Client: My target is a UPF0033 domain-containing protein from unclassified Euryarchaeota: MSKVRRVDVLGFYCPVPVHEARRALNEMKEGEILEVISDDPETLHDIPALVARLNITLESVTENAGEFTFRLKNSEGKK

The starting nanobody is: QVQLVESGGGSVQAGGSLRLSCAASGSKFPLFMMGWYRQAPGKQRELVAAIFAGDVTVYADFVKGRFTISRDNAKNTVYLQMNSLKPEDTAVYYCKALSLEEEDDDELNPYWGQGTQVTVSS

Predicted structure:
Amino acid sequence: MSKVRRVDVLGFYCPVPVHEARRALNEMKEGEILEVISDDPETLHDIPALVARLNITLESVTENAGEFTFRLKNSEGKK
Amino acid sequence: QVQLVESGGGSVQAGGSLRLSCAASGSKFPLFMMGWYRQAPGKQRELVAAIFAGDVTVYADFVKGRFTISRDNAKNTVYLQMNSLKPEDTAVYYCKALSLEEEDDDELNPYWGQGTQVTVSS
Repeated sequence: MSKVRRVDVLGFYCPVPVHEARRALNEMKEGEILEVISDDPETLHDIPALVARLNITLESVTENAGEFTFRLKNSEGKK
Repeated sequence: QVQLVESGGGSVQAGGSLRLSCAASGSKFPLFMMGWYRQAPGKQRELVAAIFAGDVTVYADFVKGRFTISRDNAKNTVYLQMNSLKPEDTAVYYCKALSLEEEDDDELNPYWGQGTQVTVSS
């Protein structure tokens, strides 16, 4: 089972959620999963922007009661 | 510039269905996200559904399985199939897309359509 790390940034606004997500990814190994939990709707823009720039994969996004959960995987092969 | 044109809105009785379409044109860069937001009078605009690169989808919790987002990559078009419509779904529905502004930076630009009215009567 791949290791899953959680970054809870509820109550924080841009740019905190993206910065914390990037910091966590830098500490993680290939294939590990990062869950980012945010209630800032700007993360629907900012997290995809991070995915577009980095060698990571967006695996899922869920929304419940204004809370977004992004699952990000460090990709080993890109593409 | 990216232009988004919505279609498929209209009036329907509760329990009915509508299919919204949003065609994107003028993009030099891949669209990283396309999606639908809605705004009822006196309310803030809210997410309905979105589809991201890799066909990852998100739905607002109020959708509860009634809507399905999909896309046709050959036509640069996103669709929203709306079933079991309720009067509470009455709103202007806006298409949104995210695309790169320049080849070499990390800045995504948002683009919005003009909106299409959906009216659901009792």

How does it sit?

Consultant: With each chain numbered sequentially, the binder's CDR2 lies along a target strand. Its Val56 touches Leu58, Glu59 and Ser60, its Val58 touches Val61 and Thr62, and its Phe52 bridges from Leu58 and Val61 to Pro48 on a helix. Along that helix, binder Leu47 meets Leu44, Phe32 meets Ala52, and CDR3 covers His45, Pro48, Ala49 and Arg53. Binder Asp61 hydrogen-bonds to target Glu63 and Ala65, despite sharing the glutamate's charge. All structures and effects on binding here are computed, not measured.

Client: The first candidate is A53L, in CDR2. What does binder Ala53 touch, and what happens?

Consultant: It has no stable target contact. The mutation ranks higher and enters the working design. Leu53 has no stable contact either, although binder Leu108 now reaches target Ala52, so any benefit may be indirect.

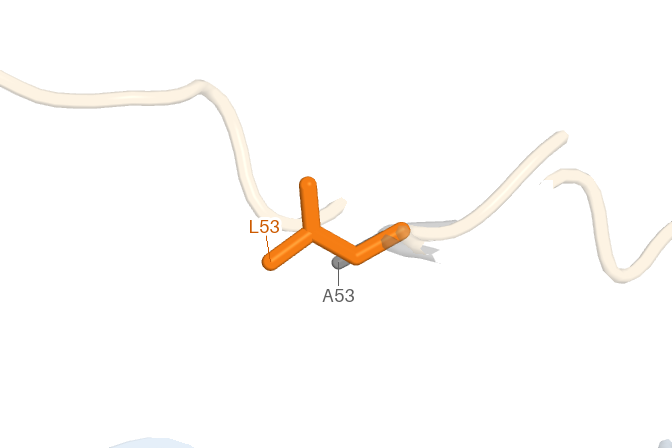
A53L, with the old side chain gray and the new one orange; target residues, blue in close-ups, are too distant to appear. Throughout, dashed lines are the polar contacts of just the one model drawn; the text follows the consensus of the predictions, so the two can differ.

Client: What about D106E, where the CDR3 aspartate rests against target Arg53?

Consultant: The ranking is essentially unchanged, so Asp106 stays. Glutamate keeps the charge but only grazes Arg53; its extra length seems to offer nothing.

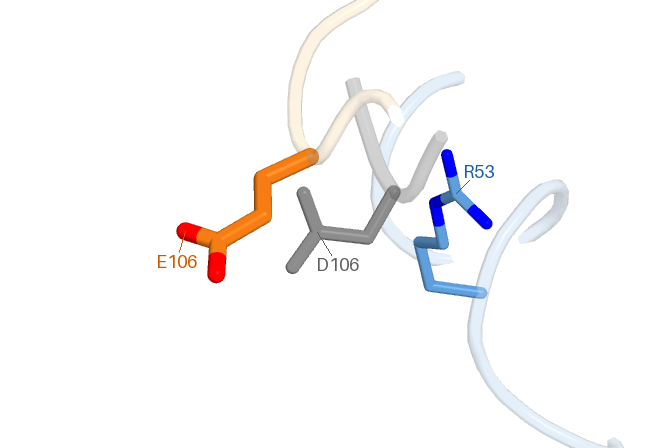
D106E beside target Arg53.

Client: Suppose F32Y, L98E and D106E come together?

Consultant: On the target, the phenylalanine touches Ala52, the leucine His45 and Pro48, and the aspartate Arg53. The calculation disfavors this candidate. Tyr32 adds target Pro48 and Ala49, and Glu98 hydrogen-bonds to His45, but Glu106 disengages and binder Leu108 loses His45, Pro48 and Ala49. Those losses may outweigh the gains.

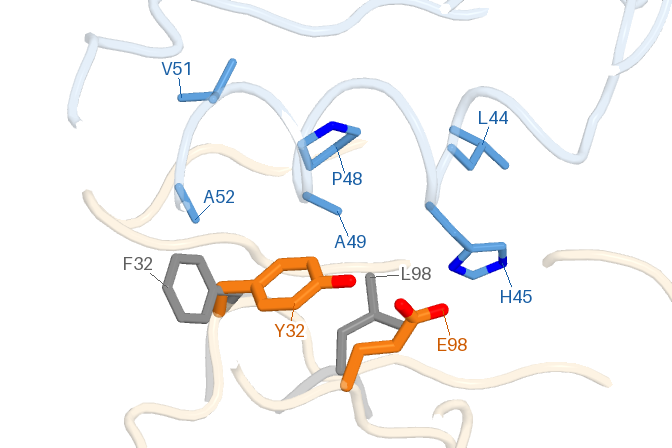
F32Y and L98E near target His45, Pro48, Ala49 and Ala52.

Client: And L108Y? That leucine touches target Pro48, Ala49 and Ala52, with a backbone hydrogen bond to His45.

Consultant: It ranks lower. Tyr108 lies against His45 alone, without that bond, while binder Phe32 takes over Pro48 and Ala49. The larger ring probably fits poorly where leucine nestles against the helix.

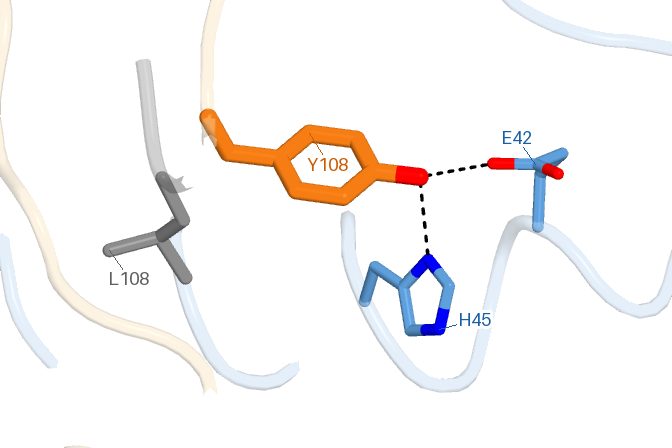
L108Y near target Glu42 and His45, with the old binder overlaid on the new pose.

Client: How does F32L fare in CDR1, where the ring touches target Ala52?

Consultant: It is disfavored. Leu32 still reaches Ala52, but binder Leu108 shifts from there toward target His45. A smaller side chain may support the neighboring packing less well.

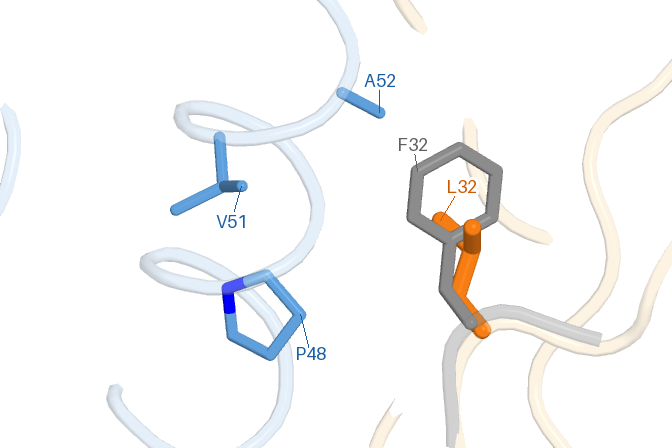
F32L near target Pro48, Val51 and Ala52.

Client: What does L98E do alone, replacing the leucine against target His45 and Pro48?

Consultant: It ranks about level with the working design and is not kept. Glu98 hydrogen-bonds to His45 but leaves Pro48, and nearby contacts rearrange. The polar gain may simply offset lost packing.

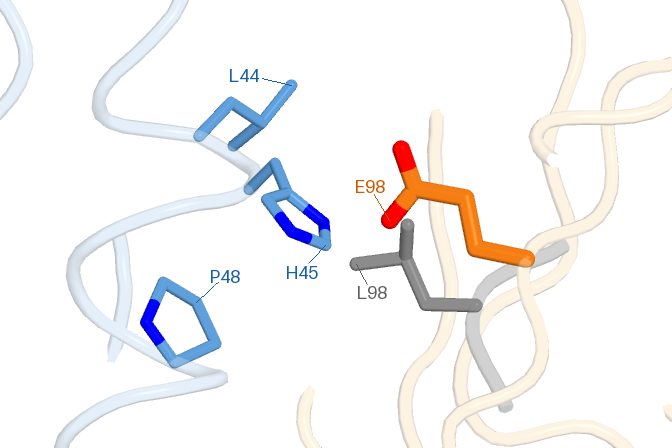
L98E near target Leu44, His45 and Pro48.

Client: What about F32Y, F52M and T57H?

Consultant: Binder Phe32 touches target Ala52, Phe52 spans target Pro48, Leu58 and Val61, and Thr57 just brushes Val61. The combination ranks lower. Tyr32 and His57 keep their predecessors' contacts, while Met52 loses Val61. That gap is a plausible cause, though no mutation is isolated.

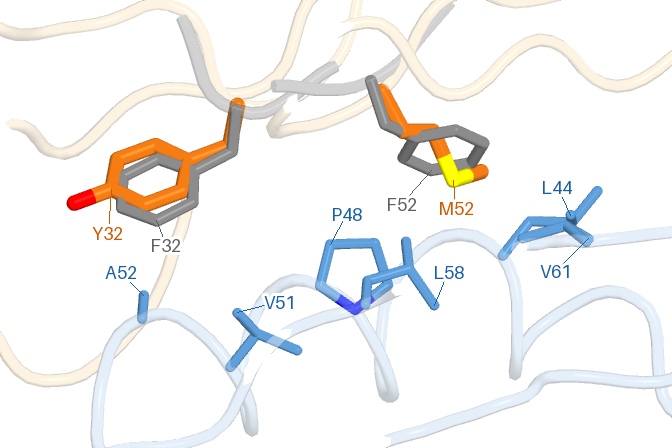
F52M and F32Y near target Pro48, Ala52, Leu58 and Val61.

Client: And F52L alone, at that same patch of target Pro48, Leu58 and Val61?

Consultant: The calculation strongly disfavors it. No reliable binding arrangement emerges, so there are no new contacts to read. Leucine is still hydrophobic, which suggests that the ring's breadth and reach matter for spanning helix and strand.

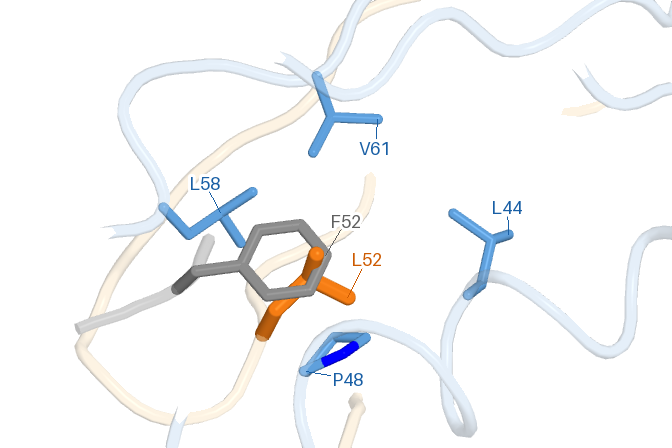
F52L with target Leu44, Pro48, Leu58 and Val61.

Client: How about F32I, F52T and D106Y together?

Consultant: The old residues meet the target at Ala52, the Pro48 patch and Arg53, respectively. This candidate ranks far lower and cannot be placed with confidence. Losing the ring at binder position 52 could suffice, given F52L, but the other mutations may contribute.

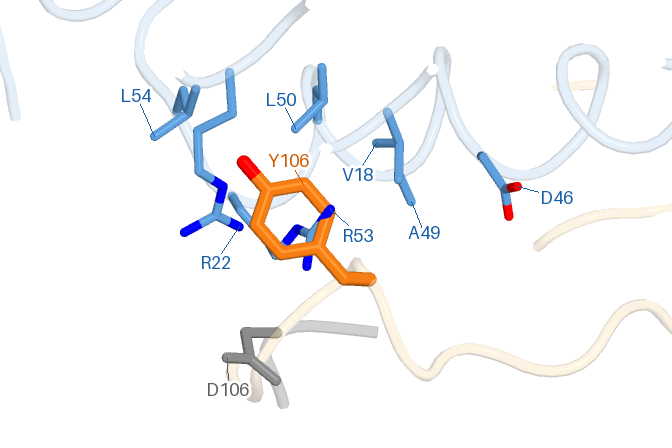
D106Y overlaid on the earlier design's pose, near target residues including Arg22, Ala49 and Arg53.

Client: What happens with F52Y, where phenylalanine contacts target Pro48, Leu58 and Val61?

Consultant: This one is favored by the calculation and joins A53L in the working design. Tyr52 retains those contacts and hydrogen-bonds to the backbone of target Leu44. Its hydroxyl apparently adds a polar anchor without sacrificing the ring's fit.

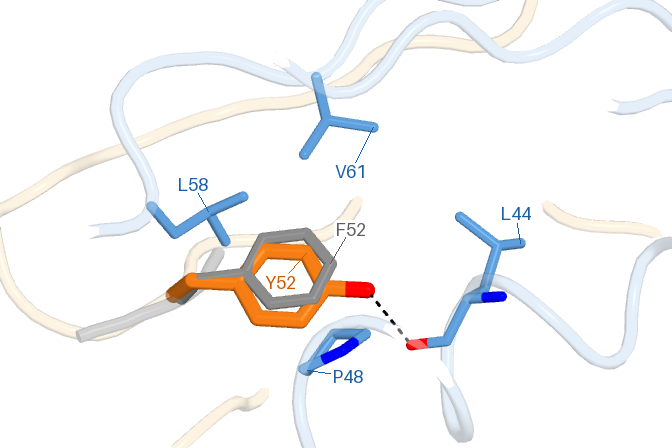
F52Y amid target Leu44, Pro48, Leu58 and Val61.

Client: And P30D, L98S and E107D? Of those binder residues, only Leu98 has a steady target partner, His45.

Consultant: The candidate ranks higher, and all three mutations carry forward. Ser98 hydrogen-bonds to His45, and neither aspartate makes a lasting contact. Binder Phe32 trades target Val51 for His45 and Ala49, although Asp106 leaves target Arg53 and Leu108 loses its hydrogen bond. A small polar serine may make room for Phe32, but the credit cannot be divided.

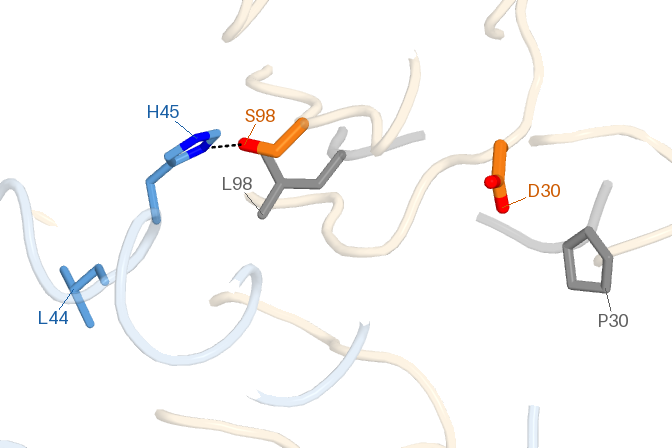
L98S and P30D, with target Leu44 and His45.

Client: What about G54A, at a CDR2 glycine with no regular target contact?

Consultant: The ranking hardly moves, and glycine stays. The added methyl only skims target Lys78, probably too lightly to matter.

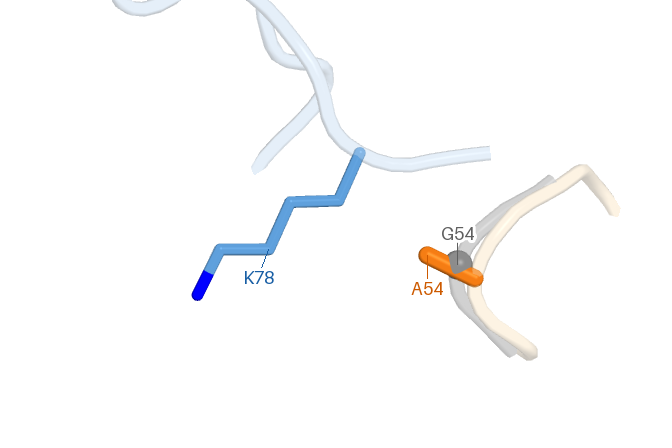
G54A beside target Lys78.

Client: How do Y52F, V58T and Y59F fare together?

Consultant: Binder Tyr52 holds its patch and the bond to target Leu44, Val58 touches target Val61 and Thr62, and Tyr59 grazes target Glu63. The set ranks much lower. Phe52 keeps the packing but loses the bond; Thr58 gains a hydrogen bond to Val61's backbone but leaves Thr62; Phe59 still grazes Glu63. Undoing F52Y likely explains part of the drop.

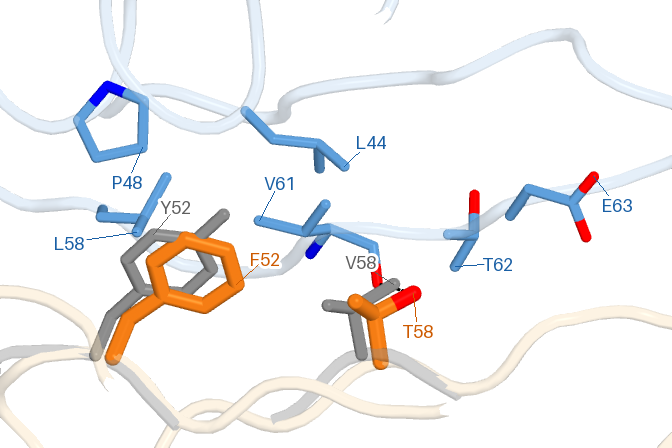
Y52F and V58T near target Leu44, Pro48, Val61 and Thr62.

Client: And V56F, S98N and E102Q?

Consultant: Binder Val56 lies along target Leu58, Glu59 and Ser60, Ser98 bonds to target His45, and Glu102 has no steady partner. The candidate is heavily disfavored, with no dependable pose. Larger side chains at 56 or 98 might crowd the interface, but there are no contacts to confirm that.

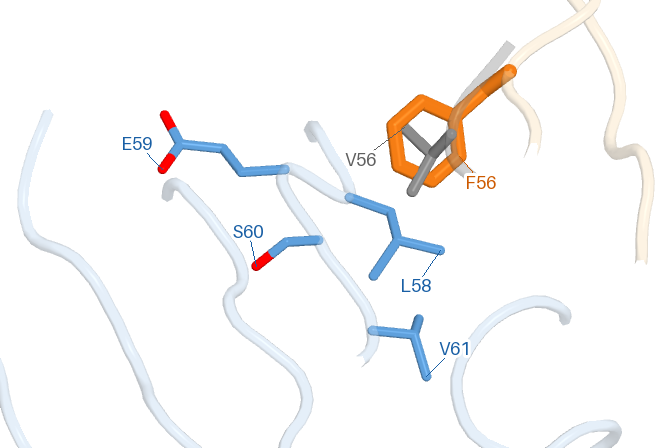
V56F with target Leu58, Glu59, Ser60 and Val61.

Client: What does F32V do, now that the ring covers target His45, Pro48 and Ala49?

Consultant: It ranks far lower. Val32 keeps only Pro48. CDR3 gains polar contacts with target Arg53 and Arg22, but these apparently cannot replace the ring's coverage of the helix.

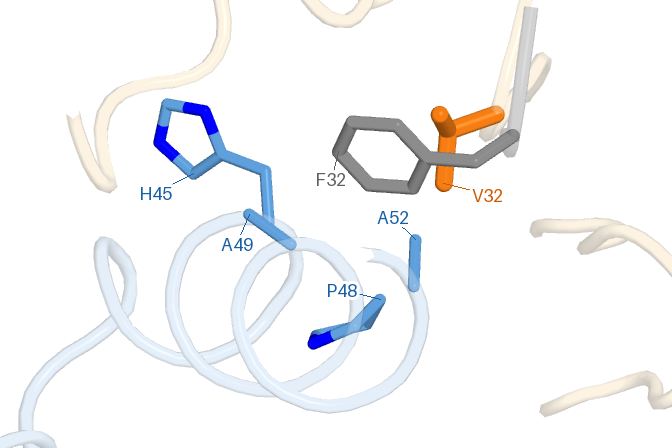
F32V facing target His45, Pro48, Ala49 and Ala52.

Client: What about F32I, G54P and S98G?

Consultant: Binder Phe32 covers that same stretch, Gly54 has no stable contact, and Ser98 bonds to target His45. The calculation disfavors the combination. Ile32 only brushes the helix, and neither Pro54 nor Gly98 engages the target, though binder Met33 and Lys96 pick up His45. Losing the ring and losing the serine's bond may both count.

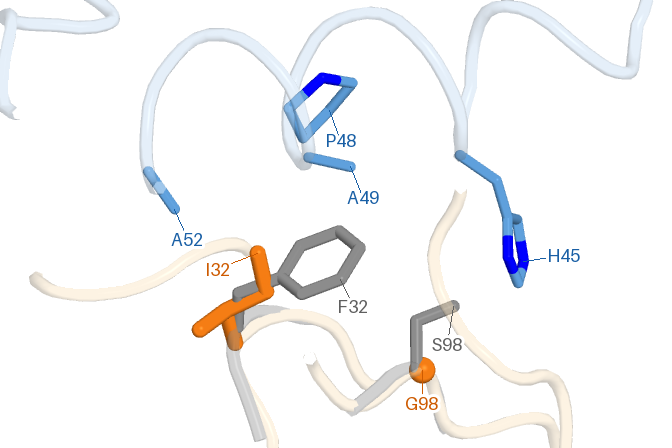
F32I and S98G near target His45, Pro48, Ala49 and Ala52.

Client: Which design comes out best overall?

Consultant: The one carrying P30D, F52Y, A53L, L98S and E107D. It ranks far higher than the start, with a confidently predicted interface: QVQLVESGGGSVQAGGSLRLSCAASGSKFDLFMMGWYRQAPGKQRELVAAIYLGDVTVYADFVKGRFTISRDNAKNTVYLQMNSLKPEDTAVYYCKASSLEEEDDDDLNPYWGQGTQVTVSS

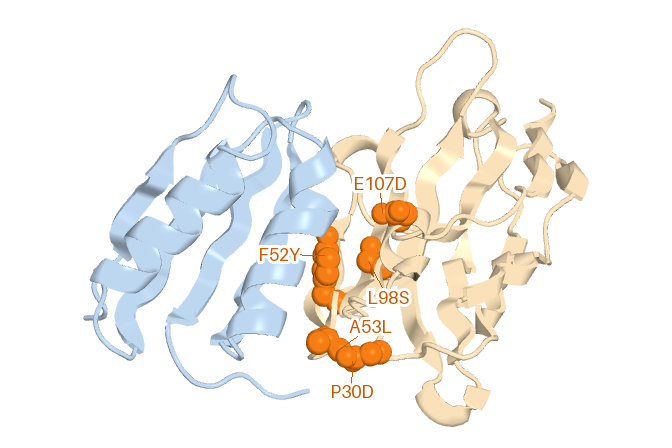
The final complex, with the target pale blue, the binder pale orange and the mutated side chains as orange spheres.

Client: So what does this target want from a binder?

Consultant: The predictions favor two aromatic anchors: Phe32 across target His45, Pro48 and Ala49, and Tyr52 between helix and strand, bonded to target Leu44's backbone. Around them, binder Val56, Val58 and Asp61 follow the strand, while Leu47 and Leu100 meet the helix, though none is tested alone. Small, polar Ser98 appears to suit target His45, but is favored only as a package with Asp30 and Asp107. Leucine is preferred at binder position 53 despite lacking a steady contact.

The predictions argue against aliphatic replacements for either ring, and against tyrosine at 108. They also suggest that a new hydrogen bond is most clearly useful when the existing packing survives.